Designing an antibody Fv against a bacterial CULT domain

A histidine sits in a loop of the target, just after a proline, and both chains of the starting antibody meet around it. The target is a bacterial CULT domain-containing protein, possibly just one domain of it. Nothing here has been tested in an assay: the structures and all effects on binding are a model's predictions.

The target sequence: MVYRIEVAGAHRHTFANPHGLVFQIGCFSEATGCRGTGPASDDFTWFSGYEWQVGVCARCGIHLGWRFISHRTSFFGLIVDRLRDTSLHPSQQP

The starting Fv: VH: QVQLKESGPGILQPSQTLSLTCSFSGFSLTYADFGASWIRQPSGKGLEWLAHILYNDKKGYNPSLKSRLKISKDTSNNQVFLKITSVDTADTATYYCVQWENLYWGQGTSVTVSS VL: DIVLTQSPGSLAVSLGQRATISCRASESLLRRGFIMMHWYQQKPGQPPKLLIYRVSKRKSGIPDRFSGSGSRTDFTLTINPVEADDVATYYCQQPNEDSETFGAGTKLEIK

The predicted pose of the binder on its target:
């Protein structure tokens, strides 16, 4: 179960990592079946005021995106193409 | 913590093949943003990119050296490899591996090709 | 392939003054809406240390006297004011998934 949210004015964002790899991500306040793993870092963060850590499928360990953490809240930025390939696809339909 | 460590032969002779290993800890080579580069630096000289490899096995090579370079990875052992064939004294350098996600550099491994 | 031309090859600057280092790319570095140009500092016996990424963003922990600017082909690293700890060689880098290039380096000395 995932809950879509807007962060920095949008649900979807296109970002590049420091080496120029481009990702389209969707922002979610909760994402059942995702977990953050490894250390958090503010290096190269895409969302000011948030540290990030790797976000993986809790069941299989596949990389799904990143968990973004501030002092007061957190959210998941999930790679859109990876959601289509997993059971984490949003249950809400238009 | 993410860590990178290069290893290599230290010393080898002309015409031999240089084999380098970069060992990673703290993340998986299967992550969509995984990439690694090999970069070398002769003593007192500039930085020269050699090759890189991504999680999906896409590769890039320095065009002036491409015929002598082979990059590969072993996802299960978290290692990236570089081979340089037919070495000569111009290949004497410190060799670095660099992780794309964080731009983390290893400490480097020194390689000397003695005549 | 992309060539990065750094200038000057070396410069000597008095403490407290401004140092300006240029890096020019042989073609535009704009890729998919982003420009990837990084600046590194290297001291003898150490790996390069990232200062500035994506043209103008300072790496965490880098003093604000280091700044970067530029567009598409012409890029500048500025150190103002220069301090004794800034004696080093500076490199520009363009990374992309096809190929990667470094400038030849600029040695900074205190006069």
């Amino acid at each position: 179960m995932v809950y879509r949210i807007e962060v920095a004015g949008a649900h979807r964002h296109t970002f590049a990592n420091p080496h120029g790899l481009v990702f389209q991500i969707g922002c979610f306040s909760e994402a059942t079946g995702c977990r953050g793993t490894g250390p958090a870092s503010d290096d190269f963060t895409w969302f000011s005021g948030y540290e990030w850590q790797v976000g993986v499928c809790a069941r299989c360990g596949i990389h799904l995106g990143w968990r973004f953490i501030s002092h007061r809240t957190s959210f998941f930025g999930l790679i859109v193409d990876r959601l289509r390939d997993t059971s984490l696809h949003p249950s809400q339909q238009p | 913590q993410v860590q990178l460590k290069e290893s290599g032969p230290g010393i080898l002779q002309p015409s031999q093949t240089l084999s380098l290993t970069c060992s990673f800890s703290g993340f998986s080579l299967t992550y969509a943003d995984f990439g690694a580069s090999w970069i070398r630096q002769p003593s007192g000289k500039g930085l020269e990119w050699l090759a890189h490899i991504l999680y999906n096995d896409k590769k890039g090579y320095n065009p002036s050296l491409k015929s002598r370079l082979k990059i590969s990875k072993d996802t299960s052992n978290n290692q990236v490899f570089l081979k340089i064939t037919s070495v000569d004294t111009a290949d004497t350098a410190t060799y670095y591996c660099v992780q794309w996600e964080n731009l983390y550099w290893g400490q480097g491994t020194s390689v000397t090709v003695s005549s | 392939d992309i060539v990065l031309t750094q200038s000057p090859g070396s410069l000597a600057v008095s403490l407290g003054q401004r140092a300006t280092i240029s890096c020019r790319a042989s073609e535009s570095l704009l890729r998919r809406g982003f420009i990837m140009m990084h600046w590194y500092q290297q001291k003898p016996g150490q790996p390069p240390k990232l200062l500035i990424y994506r043209v103008s963003k300072r790496k965490s922990g880098i003093p604000d006297r280091f700044s970067g600017s530029g567009s598409r082909t012409d890029f500048t690293l500025t150190i103002n004011p220069v301090e004794a700890d800034d004696v080093a060689t500076y490199y520009c880098q363009q990374p992309n998934e096809d190929s990667e290039t470094f400038g030849a380096g600029t040695k900074l000395e205190i006069k």

Numbering runs sequentially along each chain, not by an antibody scheme. The histidine is target His19, flanked by heavy-chain Trp100 and light-chain Pro95 and Glu100. Another target loop presents Asp43 and Phe44, and the strands offer mostly nonpolar patches around Val22 and Val54. Each step starts from the best design so far, and its replacements are kept only if the result ranks better.

What happens with light-chain Phe34→Val, in CDR-L1? The design ranks worse. The phenylalanine lies across target Thr14, Phe15, Ala16 and Val22, and a short, branched valine probably cannot cover that much strand surface. The variant has no reliable modelled structure in which to check this.

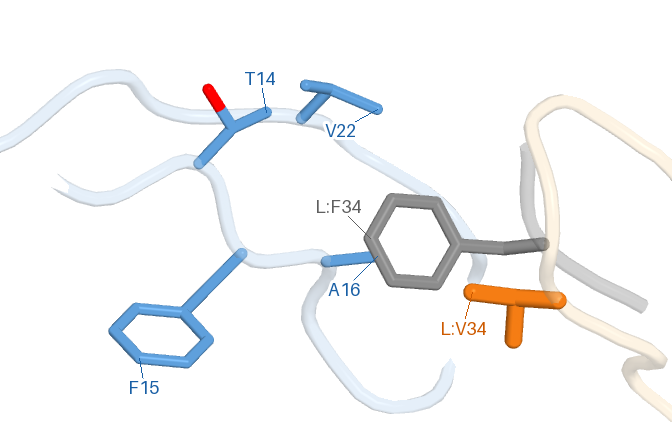
Light-chain Phe34→Val, with the old side chain in gray, the new one in orange, and target Thr14, Phe15, Ala16 and Val22 in blue. The close-ups each come from a single predicted structure, whose polar contacts are dashed; the discussion ignores those that don't recur across predictions.

And heavy-chain Tyr104→Arg, in CDR-H3? It is predicted to improve binding, and it is kept. Neither residue holds a steady contact with the target, so the contacts do not explain the gain.

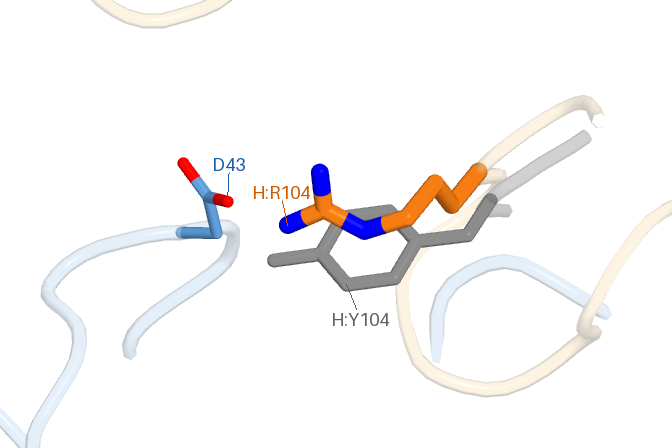
Heavy-chain Tyr104→Arg, shown with target Asp43.

How does light-chain Tyr53→Arg, in the framework, fare? This replacement is predicted to weaken binding. The tyrosine rests against target Phe44, and a flexible, charged chain may be a poorer partner for that ring. Where the arginine would lie is uncertain.

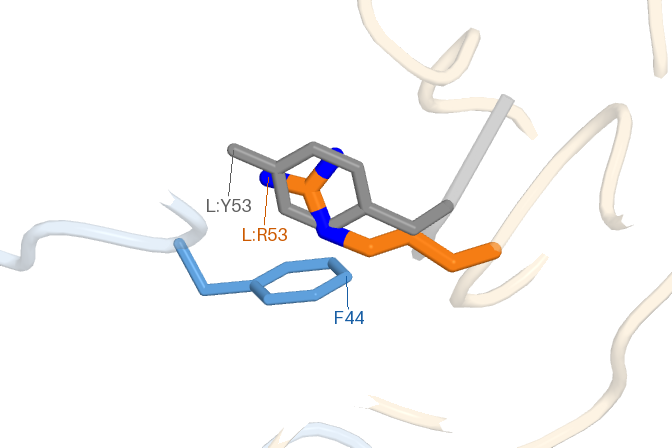
Light-chain Tyr53→Arg, shown with target Phe44.

What about light-chain Arg32→Trp + Glu100→Leu, in CDR-L1 and CDR-L3? The pair ranks far worse. Arg32 lies against target Val22, while Glu100 touches target His19 and hydrogen bonds to it. A leucine side chain cannot make that bond, and tryptophan adds rigid bulk, but the model cannot place this variant with confidence, and either change could be responsible.

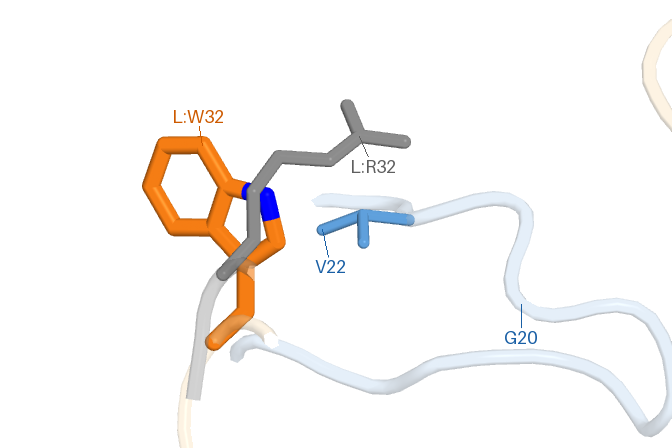
Light-chain Arg32→Trp, with target Gly20 and Val22.

Where does heavy-chain Tyr31→Trp + light-chain Phe34→Leu lead? The result is expected to be a much weaker binder, with no dependable picture of its contacts. Tyr31, in CDR-H1, sits on target Val54, Val56 and His63. Tryptophan may crowd that patch, or leucine may cover less of the strands around target Phe15 than the flat ring does.

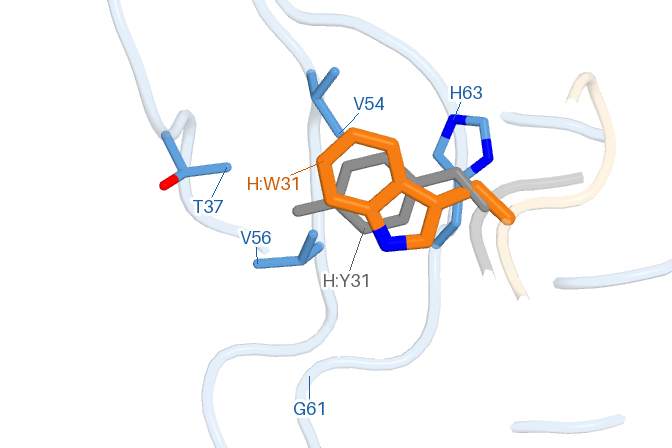
Heavy-chain Tyr31→Trp, with target Val54, Val56 and His63.

What follows from heavy-chain Arg104→Ser + light-chain Tyr53→Phe? The ranking hardly moves, so neither is kept. Phenylalanine meets target Phe44 as tyrosine does, suggesting that the ring matters more than the hydroxyl. Serine, like arginine, has no steady contact, so a positive charge at heavy-chain 104 may be unnecessary.

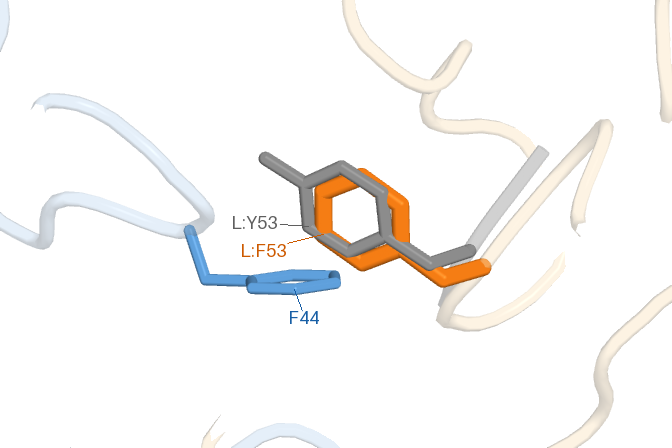
Light-chain Tyr53→Phe, with target Phe44.

What do we get from heavy-chain Leu103→Met + light-chain Asn96→Ser, one in each CDR3? Predicted binding is about the same, and the best design so far stands. Leucine touches target Pro18 and Phe44, whereas methionine touches Pro18 and His19, plausibly an even trade between long nonpolar side chains. Light-chain 96 only grazes target His19 in either form.

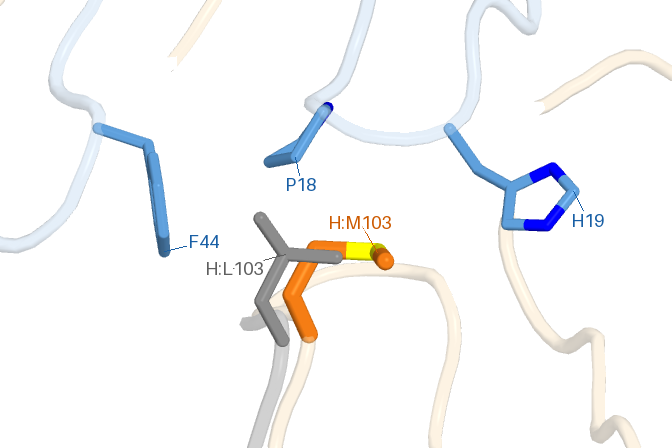
Heavy-chain Leu103→Met, with target Pro18, His19 and Phe44.

How about heavy-chain Leu103→Val + light-chain Lys59→His? Together they are predicted to impair binding severely, and the new contacts are unresolved. Lys59, in CDR-L2, forms a salt bridge with target Asp43 and leans on Phe44. Histidine, shorter and mostly neutral, is unlikely to preserve that bridge, and valine may be too short to span target Pro18 and Phe44.

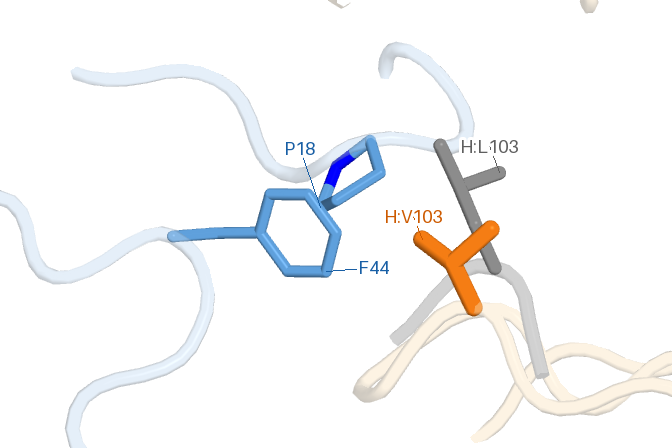
Heavy-chain Leu103→Val, with target Pro18 and Phe44.

What would you expect of heavy-chain Leu103→Thr + light-chain Pro95→Ala? This design ranks far worse, and its modelled arrangement is unreliable. Threonine puts a small polar group where leucine meets two nonpolar target rings. Alanine removes the proline ring that lies against target His19 and may loosen CDR-L3. The step cannot separate these possible costs.

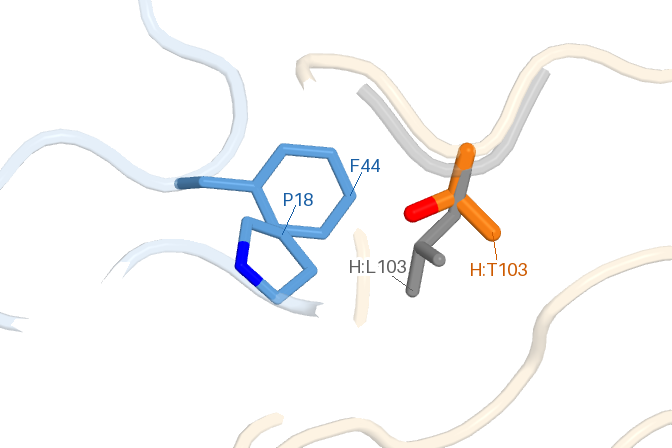
Heavy-chain Leu103→Thr, with target Pro18 and Phe44.

What does heavy-chain Phe27→Tyr + Ala32→Met do in CDR-H1? It is predicted to strengthen binding greatly, and both replacements are carried forward. Tyr27 settles against target Val54, which phenylalanine only brushes. Met32 retains the backbone hydrogen bond to target His63 and also reaches Arg82, in a helix. The broader contact probably explains the gain, though the credit belongs to the pair.

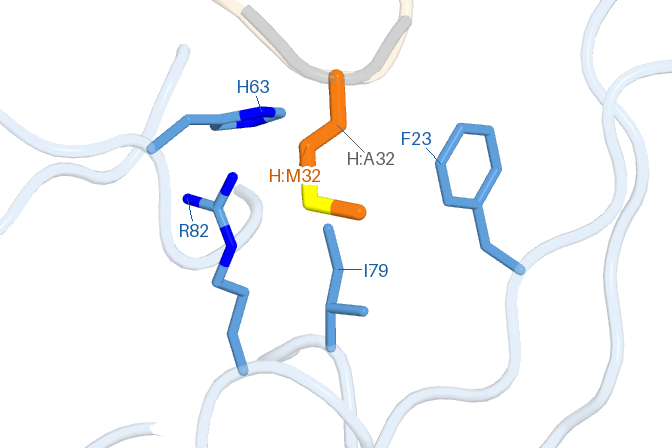
Heavy-chain Ala32→Met, with target Phe23, His63, Ile79 and Arg82.

How does this design respond to light-chain Phe34→Thr? It is expected to become a much weaker binder. The ring's contacts with target Thr14, Phe15, Ala16 and Val22 vanish, threonine makes no steady ones, and light-chain Arg32 loses its hold on Val22. Light-chain Lys59 gains some packing against target Asp43, evidently too little to compensate. As with the valine and leucine variants, the likely lesson is that this strand surface favors a broad aromatic side chain.

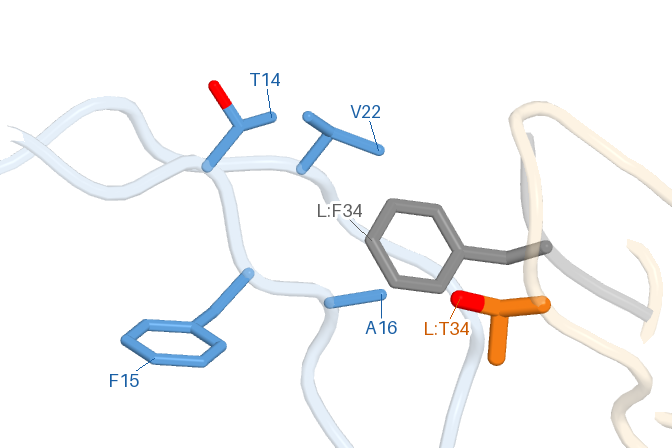
Light-chain Phe34→Thr, with target Thr14, Phe15, Ala16 and Val22.

What comes of heavy-chain Tyr31→Ser + light-chain Pro95→Val? The combination ranks far worse and yields no trustworthy structure. Serine lacks the ring that covers target Val54, Val56 and His63. Pro95 by now both touches target His19 and hydrogen bonds to it through the backbone, a geometry valine might disturb. Either loss could account for the result.

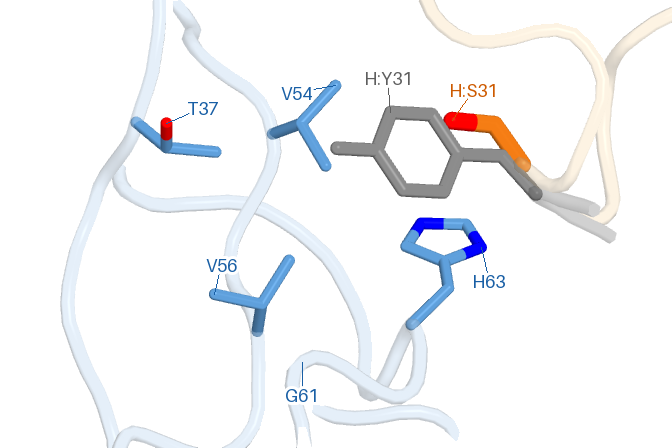
Heavy-chain Tyr31→Ser, with target Val54, Val56 and His63.

And heavy-chain Glu101→Thr, in CDR-H3? It ranks far better and becomes part of the best design so far. Glutamate only skims target Asn17, Pro18 and Phe44, whereas threonine rests on target Trp52. The neighbors adjust too: heavy-chain Asn102 gains a hydrogen bond to target Asp43, and light-chain Met36 and His38 close onto target Pro18, although light-chain Glu100 loses its bond and contact with His19. Removing a poorly engaged negative charge near aromatic residues and an aspartate may let the loop sit more snugly.

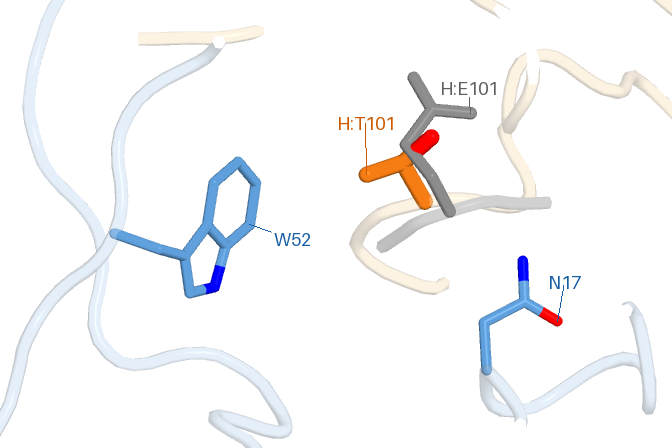
Heavy-chain Glu101→Thr, with target Asn17 and Trp52.

What is the effect of light-chain Lys59→Arg? The ranking is essentially unchanged, so lysine stays. Arginine preserves the salt bridge with target Asp43 but gives up the contact with Phe44, which suggests that charge is this position's main contribution.

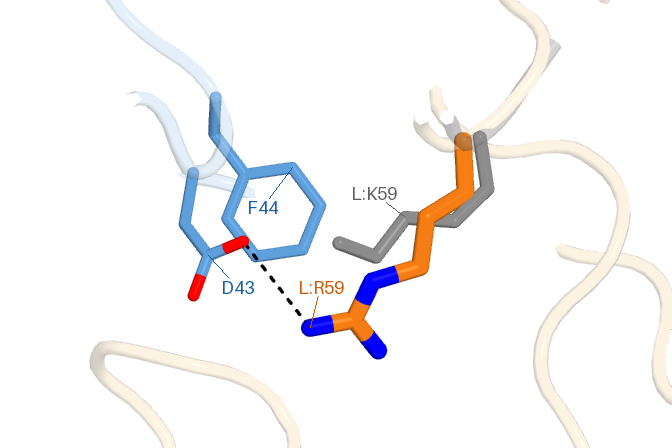
Light-chain Lys59→Arg, with target Asp43 and Phe44.

How does heavy-chain Asn102→Asp, in CDR-H3, turn out? It is predicted to weaken binding sharply. Asparagine touches target Asp43 and hydrogen bonds to it, while aspartate merely brushes Phe44. The shapes are similar, but a hydrogen bond donor has become a negative charge that Asp43 probably repels. Heavy-chain Thr101 also leaves target Trp52, and light-chain Met36 and His38 lose their packing on Pro18. Light-chain Glu100 returns to target His19 without rescuing the design.

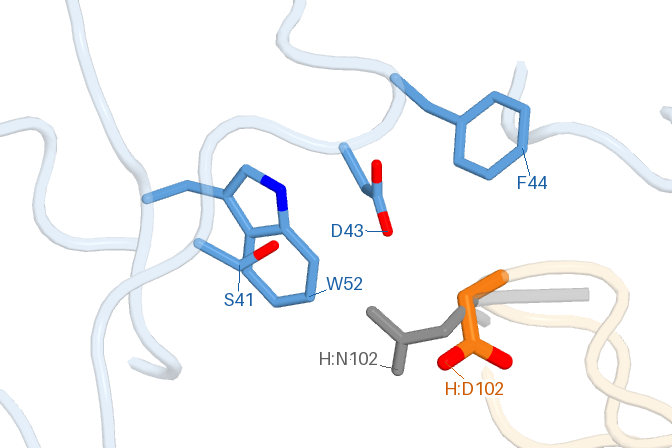
Heavy-chain Asn102→Asp, with target Ser41, Asp43, Phe44 and Trp52.

What about heavy-chain Ser37→Glu, at the end of CDR-H1? This variant is expected to be a far weaker binder. Both side chains scarcely reach target His19, and the losses appear elsewhere: heavy-chain Thr101 parts from target Trp52, heavy-chain Asn102 loses its bond to Asp43, and light-chain Glu97 comes off Leu21. A larger, charged residue here may push the surrounding loops out of position.

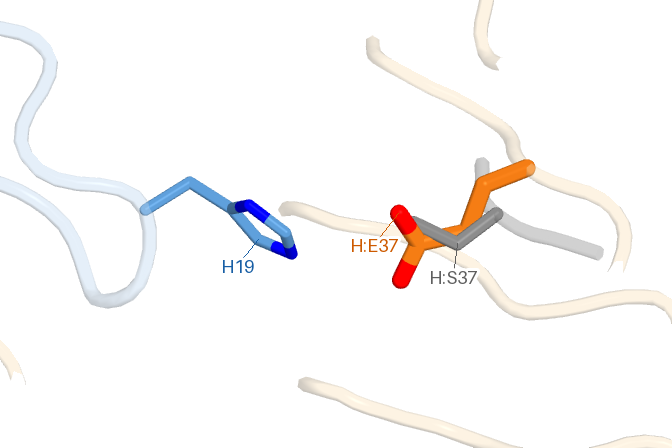
Heavy-chain Ser37→Glu, with target His19.

What happens with heavy-chain Asn102→Asp + light-chain Asn96→Gly? The pair is predicted to impair binding. Unlike the asparagine it replaces, Gly96 hydrogen bonds to target His19 through its backbone, and light-chain Met36 and Glu100 also engage that histidine. However, heavy-chain 102 again loses its bond to target Asp43 and heavy-chain Thr101 leaves Trp52, while light-chain His38 loses its packing on Pro18 and light-chain Pro95 its bond to His19. The drop is smaller than with aspartate alone, so glycine may offset part of the cost.

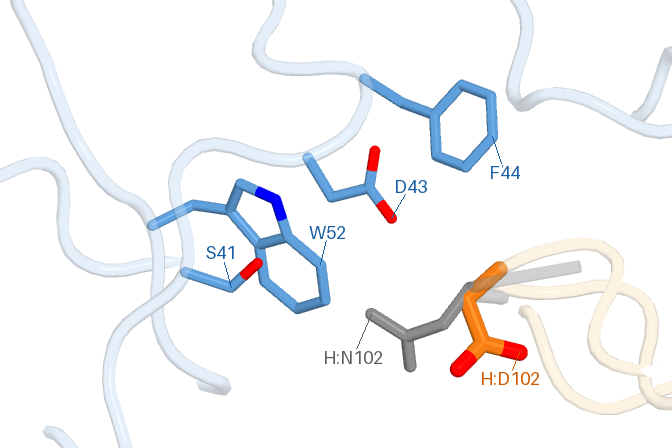
Heavy-chain Asn102→Asp, shown with target Ser41, Asp43, Phe44 and Trp52.

Where does heavy-chain Tyr31→His + Met32→Gln leave us? The design ranks far worse. Histidine keeps target Val54 and His63 but misses Val56. Glutamine retains the backbone bond to His63 and the contact with Arg82, and adds target Ile79. Elsewhere, heavy-chain Arg104 gains a salt bridge with target Asp43 and light-chain Glu100 a bond to His19, while heavy-chain Tyr27 loses its packing on Val54, light-chain His38 its packing on Pro18, and light-chain Pro95 its bond to His19. The new polar contacts seem not to repay the lost packing, though neither replacement can be blamed alone.

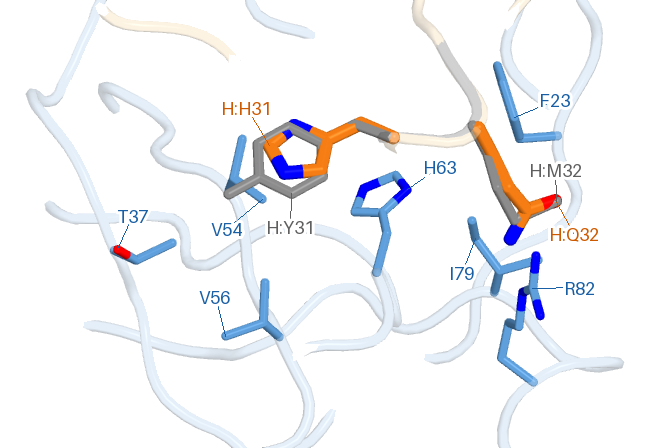
Heavy-chain Tyr31→His + Met32→Gln, with target Val54, Val56, His63, Ile79 and Arg82.

The best design overall carries heavy-chain Phe27→Tyr + Ala32→Met + Glu101→Thr + Tyr104→Arg, with the light chain unchanged. It ranks far better than the start, and its interface is predicted with confidence.

Its sequence: VH: QVQLKESGPGILQPSQTLSLTCSFSGYSLTYMDFGASWIRQPSGKGLEWLAHILYNDKKGYNPSLKSRLKISKDTSNNQVFLKITSVDTADTATYYCVQWTNLRWGQGTSVTVSS VL: DIVLTQSPGSLAVSLGQRATISCRASESLLRRGFIMMHWYQQKPGQPPKLLIYRVSKRKSGIPDRFSGSGSRTDFTLTINPVEADDVATYYCQQPNEDSETFGAGTKLEIK

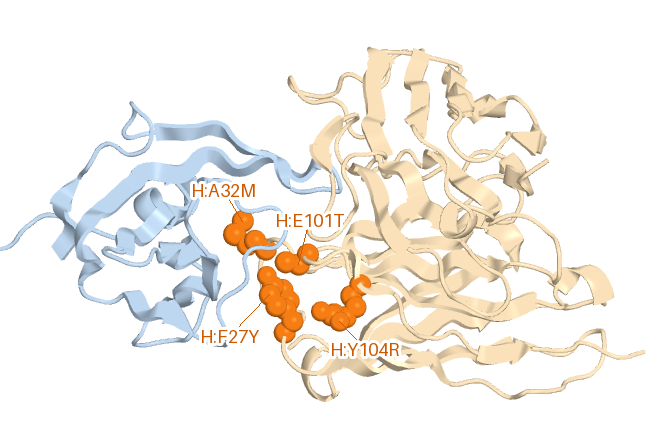
The final complex, with the target in pale blue, the binder in pale orange, and side chains that differ from the start as orange spheres.

So what does this target want from a binder? On its strands, the predictions favor aromatic cover: light-chain Phe34 over target Phe15, Ala16 and Val22, and heavy-chain Tyr31 over Val54, Val56 and His63, although Tyr31 is only ever changed alongside another residue. They also favor heavy-chain Tyr27 and Met32 together, reaching target Val54 and Arg82.

Around target Pro18 and His19, the favored design keeps heavy-chain Trp100, light-chain Pro95 and a long nonpolar side chain at heavy-chain 103. Around target Asp43, Phe44 and Trp52, the predictions prefer a small, neutral threonine at heavy-chain 101, a hydrogen bond donor at heavy-chain 102, a positive charge at light-chain 59 and an aromatic ring at light-chain 53. They argue against shrinking the side chains that cover nonpolar patches, and against acidic residues at heavy-chain 37, 101 and 102.